User: The target is a bacterial nicotinamidase, and the binder is a nanobody of 121 residues.

Target sequence: MDSLVIVDCQYDFIDGSLACSGSHEAVAYLINFINRHEMEVLYTSDWHSPANRSFKVNGGIWPIHCVAGEKGSALDRHFFADIIDVKNRPNEENIFHKGMDDIVEEYSAFHGINKKGIPLGTMVTDHVYVGGIASEYCVKETVFELLKAGHKVTLLVKGLGYVDYNGHLVAIDAMKKLGVEILE

Starting nanobody: EVQLVESGGRLVRTGGSLRLSCAASGRTFSDLHFGWFRQAPGKEREVVAAISSSKGYTRHADFVKGRFTISRDNAKNTVYLQMNSLKPEDTAVYYCAADYPGGGGDGTVYWGQGTQVTVSS

Computed backbone of the complex, before any changes:
Amino acid sequence: MDSLVIVDCQYDFIDGSLACSGSHEAVAYLINFINRHEMEVLYTSDWHSPANRSFKVNGGIWPIHCVAGEKGSALDRHFFADIIDVKNRPNEENIFHKGMDDIVEEYSAFHGINKKGIPLGTMVTDHVYVGGIASEYCVKETVFELLKAGHKVTLLVKGLGYVDYNGHLVAIDAMKKLGVEILE
Amino acid sequence: EVQLVESGGRLVRTGGSLRLSCAASGRTFSDLHFGWFRQAPGKEREVVAAISSSKGYTRHADFVKGRFTISRDNAKNTVYLQMNSLKPEDTAVYYCAADYPGGGGDGTVYWGQGTQVTVSS
């Protein structure tokens, strides 16, 4: 059984403060993919304090997003409602939080931790499917760390949201050149 | 457009207390995320504390933990910074900033003009 990592499909990245292009379609695609394949599903989430240095108000480059516990930090409700196999719906064991250190920009989810403190990178299988938001940032950096750890990675292109279309294409090409299998 | 006006900065002795206020207008106050920042001469502006919009979650910088408290009063459209056990190194211009985390996502940050806090020995 392979694993699927769903990167940061949170409201702030879908239709909130940092809304990304293609995010609604990506979420719909990912839910359909989960319902059609037997996989272990793992979710990642940006989980920032209000003082996180990634925010423009705090000197970073991003709008305020994914403040822990606020609506914008929540995973899209359709993952809870529309996934047929209840084990693959988001829960305390399969949600991994990242970006909790206010002074470190943590794009990669590889070292994200669940409620028990277990890192995502220790929970994935040898072959990992990846989708989510955003292809040129958190998705790309997560894929790069999975490759460095020796995993085979398949990227679900229809399951990607992005900040900038050209950056999205460049990111996909960069991952392909490093041996990532591109699906669709 | 959001407008922010800080007040309450003054000279205080070491060990004293002071409360800064930030009055906000121009958007629904409860939708705004706020932060307090400070800048001493020759230093970079730094985050002192922040408070989220809807649920009011707070975070204080480690260098003020236990001494400063950010809060908000939605009825008065005002954000506060309660400053206790003041030290000379707390001397700075203190700024209030606001951001709107709802839809759009352009990341526009609104800044006040600042209020001077001076802590004497």

Where does the nanobody sit?

Expert: It sits on a group of target loops, mainly Ser49 to Ala51, Lys56 to Asn58 and Ile64 to Glu70, and also reaches Asp102. Numbering is sequential along each chain and follows no antibody scheme. All structures and outcomes here are computed predictions, untested by experiment.

User: What does Asp106Tyr do?

Expert: The binder's Asp106, in CDR3, has no steady contact with the target. The predicted effect is strongly negative, and the design has no reliable pose. Lost contacts do not explain this; the bulky ring may crowd the site or reshape the loop. The starting design remains the running best.

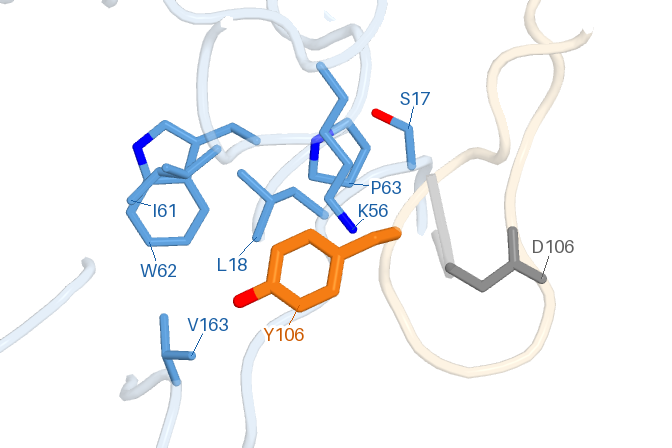
Asp106Tyr is laid onto the earlier pose, with the old side chain gray, the new one orange and target residues, including Leu18, Lys56 and Pro63, blue. Dashes in these pictures mark polar contacts in a single prediction; the text follows the consensus of the predictions, so the two can differ.

User: What about Lys55Ser?

Expert: Lys55, in CDR2, hydrogen-bonds to the backbone of target Gly69. It also rests against target Glu70 and bonds to it through its own backbone. The edit is predicted to weaken binding greatly and is dropped. The nanobody cannot be placed with confidence, perhaps because serine lacks lysine's reach and its positive charge beside the acidic Glu70.

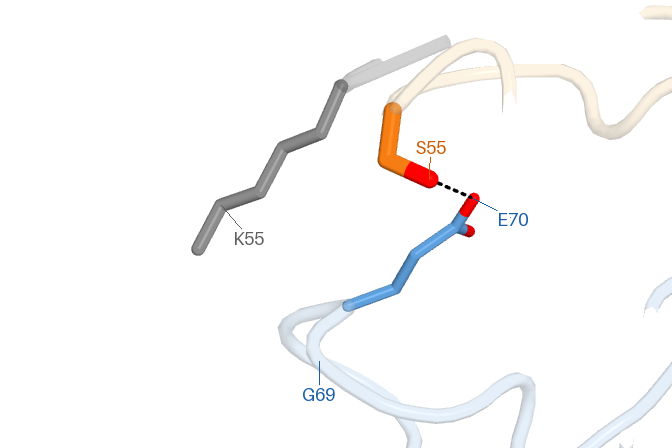
Lys55Ser is shown with target Gly69 and Glu70.

User: How does Gly105Arg fare?

Expert: Gly105, in CDR3, only grazes target Ser17, Leu18 and Pro63. The predicted effect is positive, and this design becomes the running best. Arg105 lies against target Leu18, Pro63 and Val163 and hydrogen-bonds to the Val163 backbone, while its own backbone bonds to target Lys56. The binder's Pro101 loses its packing with target Ile64. Arginine probably suits this spot because its long hydrocarbon stem covers a nonpolar patch while its tip remains available for polar contacts.

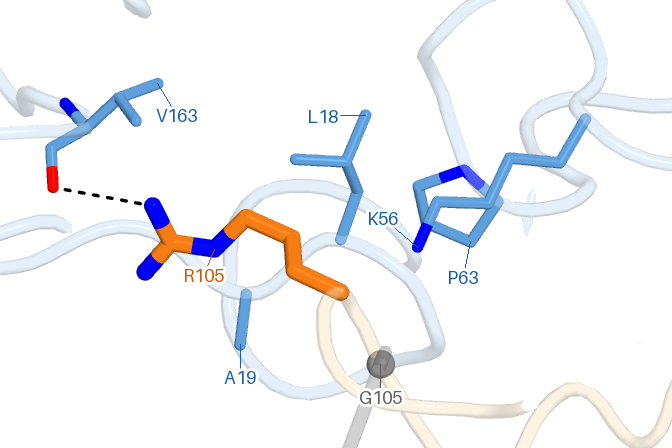
Gly105Arg is shown with target Leu18, Lys56, Pro63 and Val163, the old binder laid onto the new pose.

User: With Arg105 in place, what does His33Ser do?

Expert: His33, in CDR1, touches target Pro50 and Ile64 and hydrogen-bonds to the Pro50 backbone. Binding is predicted to weaken sharply, so histidine stays. No dependable pose emerges. Serine is probably too short to fill that space or reach the same backbone partner.

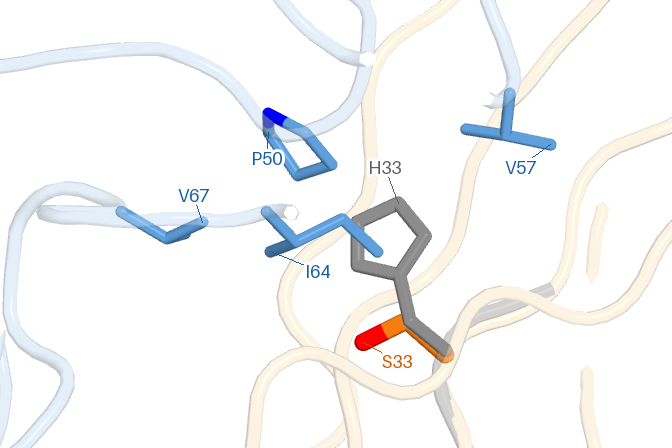
His33Ser is laid onto the earlier pose near target Pro50, Val57, Ile64 and Val67.

User: And Gly107Glu?

Expert: Gly107, in CDR3, just brushes target Lys56. The edit has a large negative predicted effect and is set aside. Although glutamate could in principle pair with that lysine, the design has no trustworthy pose. The contacts offer little explanation; the loop may need a backbone shape that glycine adopts most easily.

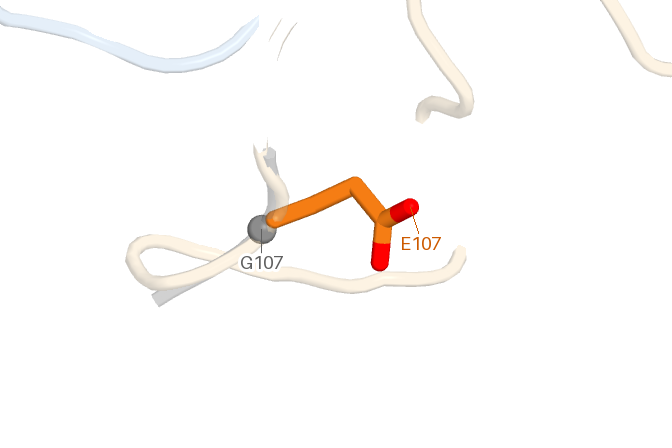
Gly107Glu is shown with no target residue close enough to draw.

User: What happens with Pro101Val?

Expert: In the running best, Pro101 of CDR3 makes only glancing contact with target Ser17. The edit is predicted to strengthen binding and is carried forward with Arg105. Valine touches Ser17 just as lightly, and the binder's Arg59 loses a contact with target Pro50, so the contacts do not account for the gain. Removing proline's backbone constraint may let CDR3 settle more comfortably.

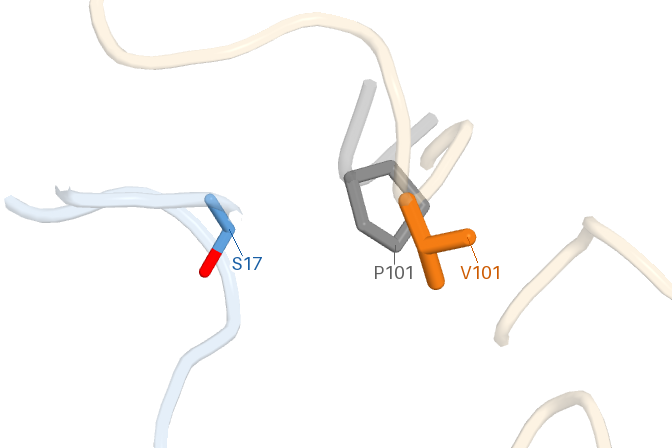
Pro101Val is shown with target Ser17.

User: On that design, what does Tyr57Thr do?

Expert: The binder's Tyr57, in CDR2, lies against target Gly69 and Glu70. The predicted effect is negative, and tyrosine is retained. Threonine touches target Pro50 and Val67 and hydrogen-bonds to Glu70, and binder Arg59 regains contact with Pro50. Elsewhere in the binder, Ser52 loses its packing with Glu70, Ser54 its backbone bond to Glu70, and Arg105 its contact with target Pro63. The smaller residue seems to shift the fit at its neighbors' expense.

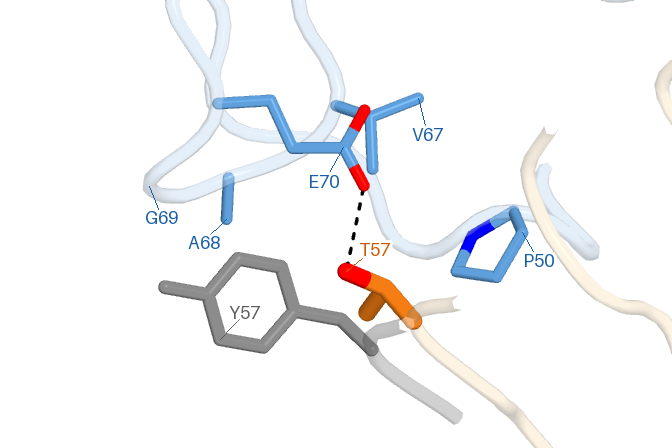
Tyr57Thr is shown with target Pro50, Val67, Gly69 and Glu70.

User: How does His33Ser fare now that Val101 is present?

Expert: His33 still bonds to the backbone of target Pro50 and contacts Pro50 and Ile64. The predicted effect is again strongly negative, leaving the running best unchanged. The pose is again uncertain, which suggests that the altered CDR3 cannot make up for the missing ring.

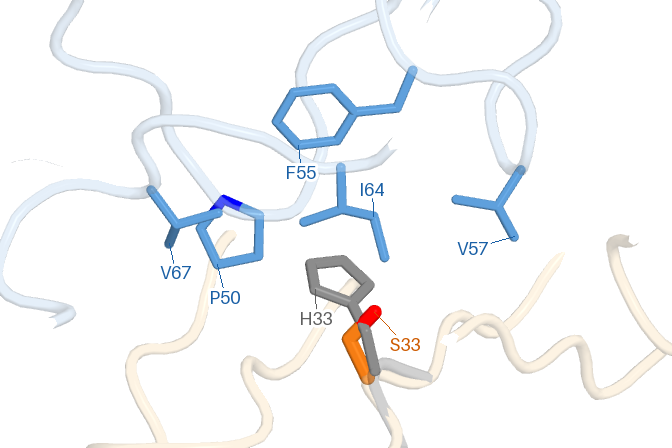
His33Ser is laid onto the earlier pose near target Pro50, Phe55 and Ile64.

User: What about Arg59Trp?

Expert: Arg59, in CDR2, rests against target Ser49 and Ala51 and forms a salt bridge with target Asp102. Tryptophan is predicted to weaken binding greatly and is not kept. There is no reliable pose to inspect, but a neutral, rigid ring cannot form the salt bridge and may fit poorly where a flexible chain lies.

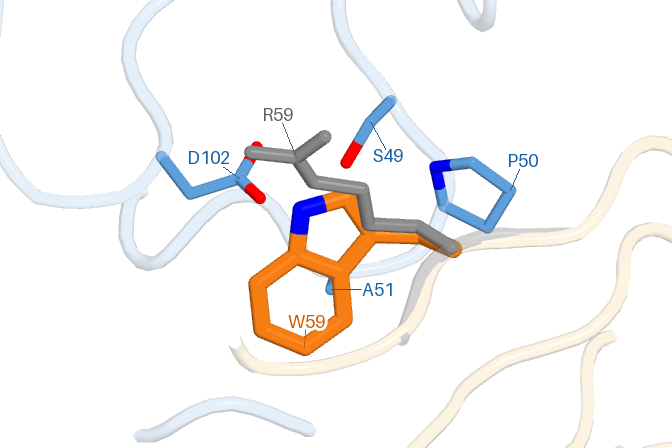
Arg59Trp is laid onto the earlier pose near target Ser49, Ala51 and Asp102.

User: What does Val109Gly do?

Expert: Val109, in CDR3, sits against target Lys56 and Val57. The predicted effect is large and negative, so valine stays. The nanobody has no well-defined placement. Glycine removes the nonpolar side chain and loosens the backbone, and either change could be responsible.

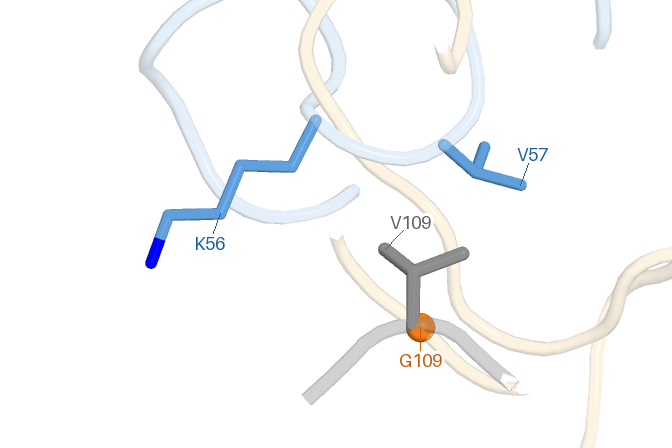
Val109Gly is laid onto the earlier pose near target Lys56 and Val57.

User: And Arg59Asp?

Expert: This replaces the arginine that pairs with target Asp102 and touches Ser49 and Ala51. Binding is predicted to weaken severely, and the edit is dropped. No convincing pose appears. Aspartate may repel Asp102, but since neutral tryptophan also fares badly, losing the long, positive side chain is the likelier common cause.

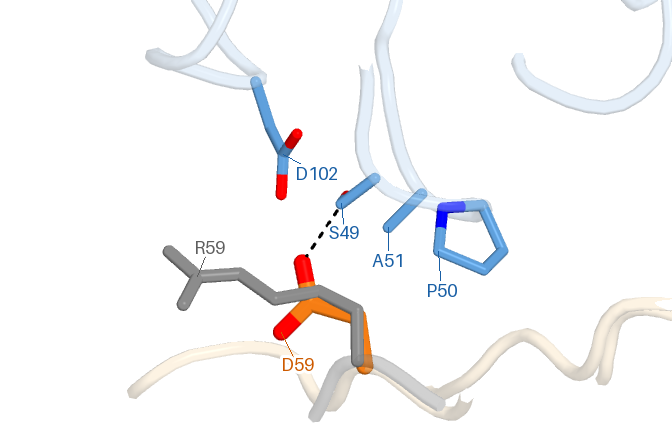
Arg59Asp is shown with target Ser49, Ala51 and Asp102.

User: How does His33Ile fare?

Expert: Here a branched nonpolar residue replaces the histidine that contacts target Pro50 and Ile64. The predicted effect is strongly negative, and the running best stands. As with serine, the pose is unresolved. Nonpolar bulk alone appears insufficient, so the position probably needs histidine's combination of a flat ring and a hydrogen bond.

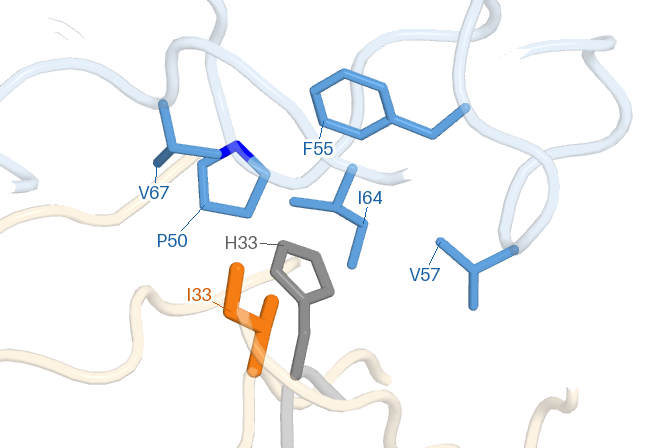
His33Ile is shown with target Pro50, Phe55 and Ile64.

User: What happens with Arg105Ala?

Expert: Arg105 covers target Leu18, Pro63 and Val163, and its backbone bonds to target Lys56. Alanine is predicted to weaken binding greatly, so arginine remains. The design lacks a dependable pose. Alanine could still make a backbone bond, so the poorer showing of both alanine and glycine points to the long side chain as the useful part.

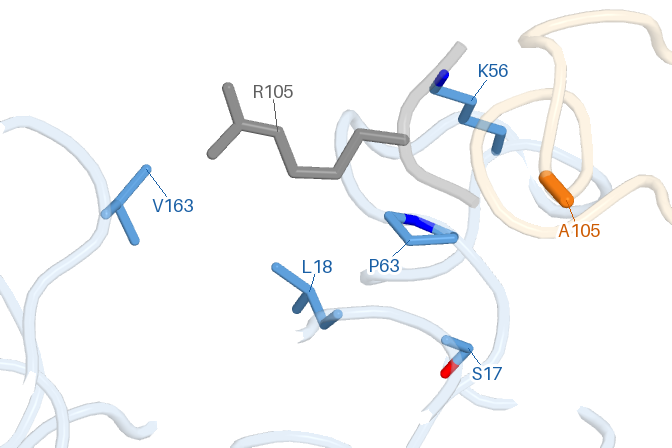
Arg105Ala is laid onto the earlier pose near target Leu18, Lys56, Pro63 and Val163.

User: What does Lys55Ser do alongside Val101 and Arg105?

Expert: Lys55 still bonds to target Gly69 and Glu70 and leans on the latter. The predicted effect is strongly negative, and lysine is kept. This time there is a pose to read: serine keeps the Glu70 contacts and adds a hydrogen bond there, but the Gly69 bond disappears. In the binder, Ser54 trades its backbone bond to Glu70 for a side-chain one, Ser52 stops packing against Glu70, and Tyr57 moves from target Gly69 to Ser49 and Pro50. Lysine's reach to Gly69 may hold CDR2 in position.

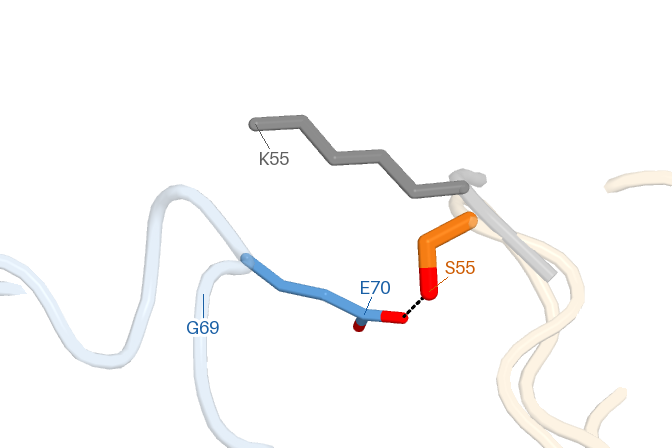
Lys55Ser is shown beside target Gly69 and Glu70.

User: What about Asp99Glu?

Expert: Asp99, in CDR3, rests against target Ile64. The edit is predicted to strengthen binding and joins Val101 and Arg105 in the running best. Glutamate keeps that contact and hydrogen-bonds to the backbones of target Val57 and Ile64, while binder His33 gains contact with target Phe55. The charge is the same, so the likely benefit is reach: an extra methylene brings the carboxylate within range of the backbone amides.

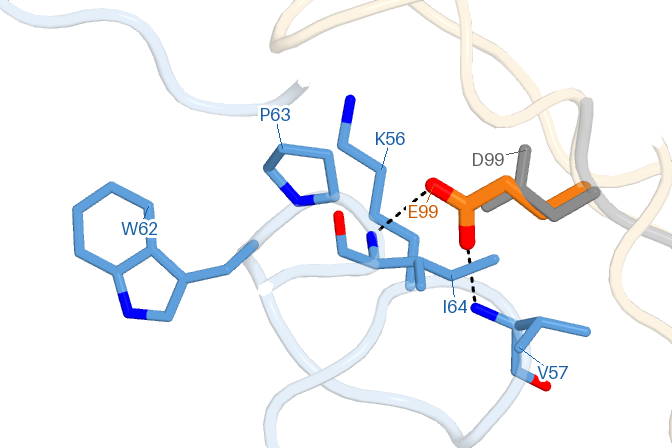
Asp99Glu is shown with target Val57, Pro63 and Ile64.

User: On that design, how does Ala97Trp fare?

Expert: Ala97, at the base of CDR3, scarcely touches target Val57. A large negative effect is predicted, so alanine stays. The nanobody cannot be placed reliably. Light contact need not mean spare room, and tryptophan may collide with the target or disturb the loop's base.

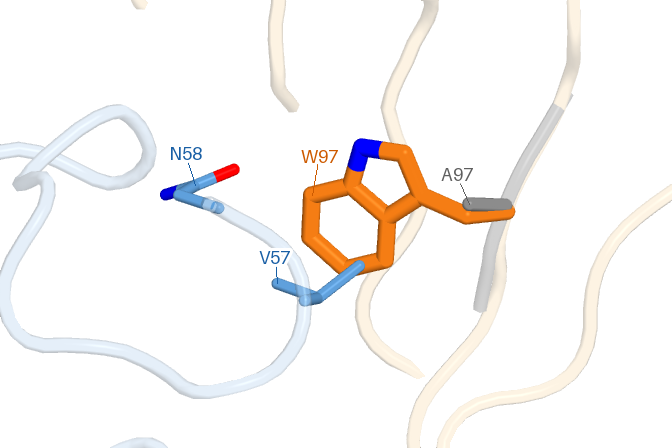
Ala97Trp is laid onto the earlier pose near target Val57 and Asn58.

User: And Ser52Arg?

Expert: Ser52, in CDR2, touches target Glu70 and hydrogen-bonds to it. The edit is predicted to weaken binding sharply and is dropped. No firm pose results. Arginine's charge complements glutamate, but it is probably too large for a spot where serine already reaches its partner.

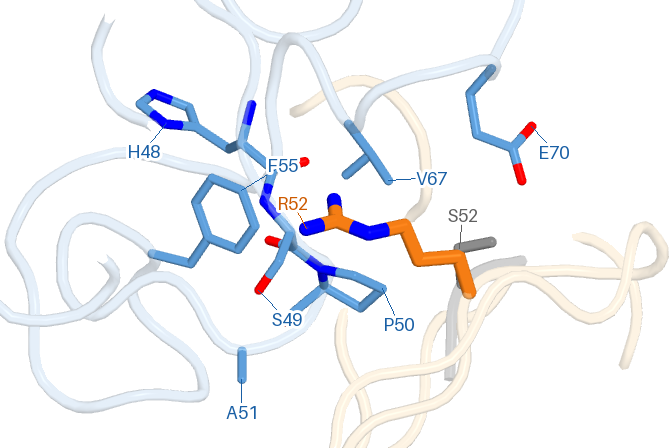
Ser52Arg is laid onto the earlier pose near target Pro50, Val67 and Glu70.

User: What does Lys55Ser do with Glu99 also present?

Expert: Lys55 has the same contacts with target Gly69 and Glu70 as before. The predicted effect is negative, though less severe than in the earlier designs, and the running best is unchanged. Serine again bonds to Glu70 and loses Gly69. Binder Tyr57 leaves Gly69 for target Ser49, Pro50 and Val67, while Glu70 loses its packing with binder Ser52 and its bond to the Ser54 backbone. The new contacts apparently do not repay the disturbance to CDR2.

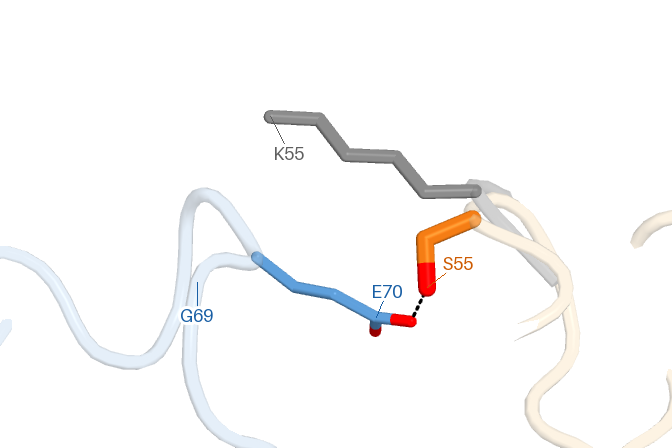
Lys55Ser is shown next to target Gly69 and Glu70.

User: Which design is best overall?

Expert: It is Asp99Glu + Pro101Val + Gly105Arg, which is predicted to bind far more strongly than the starting design and has a confidently modelled interface.

Its sequence is: EVQLVESGGRLVRTGGSLRLSCAASGRTFSDLHFGWFRQAPGKEREVVAAISSSKGYTRHADFVKGRFTISRDNAKNTVYLQMNSLKPEDTAVYYCAAEYVGGGRDGTVYWGQGTQVTVSS

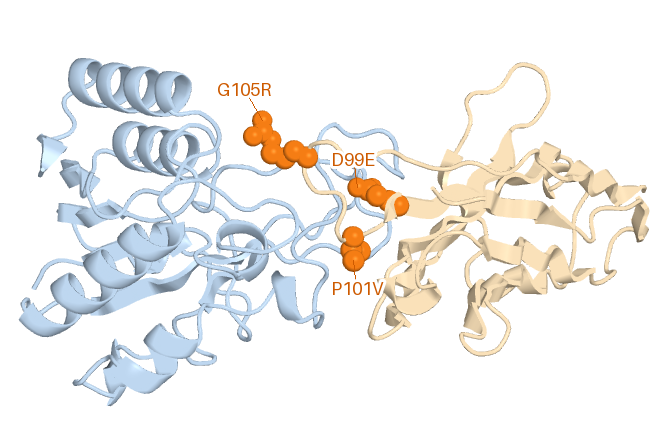
The whole complex shows the target in pale blue and the binder in pale orange, with the side chains from Asp99Glu + Pro101Val + Gly105Arg as orange spheres.

User: What does this target want from a binder?

Expert: The predictions favor side chains that reach the exposed backbone of its loops while covering nearby nonpolar surface. That means histidine at binder position 33 for target Pro50 and Ile64, glutamate at 99 for the backbones of target Val57 and Ile64, and lysine at 55 for target Gly69.

Around these, they favor a small polar serine at 52 and a tyrosine ring at 57 beside target Glu70, and a positive arginine at 59 for target Asp102. In CDR3, a long arginine at 105 covers target Leu18 and Pro63, and valine at 109 covers target Lys56 and Val57. Valine is preferred to proline at 101, possibly for loop shape. The binder's framework residues Phe37 and Val47 also contact target Asn58, though no edit tests them.

The predictions argue against shortening the side chains at 33, 55, 57, 105 or 109, removing the positive charge at 59, or adding bulk at 52, 97, 106 or 107, even where the existing residue hardly meets the target.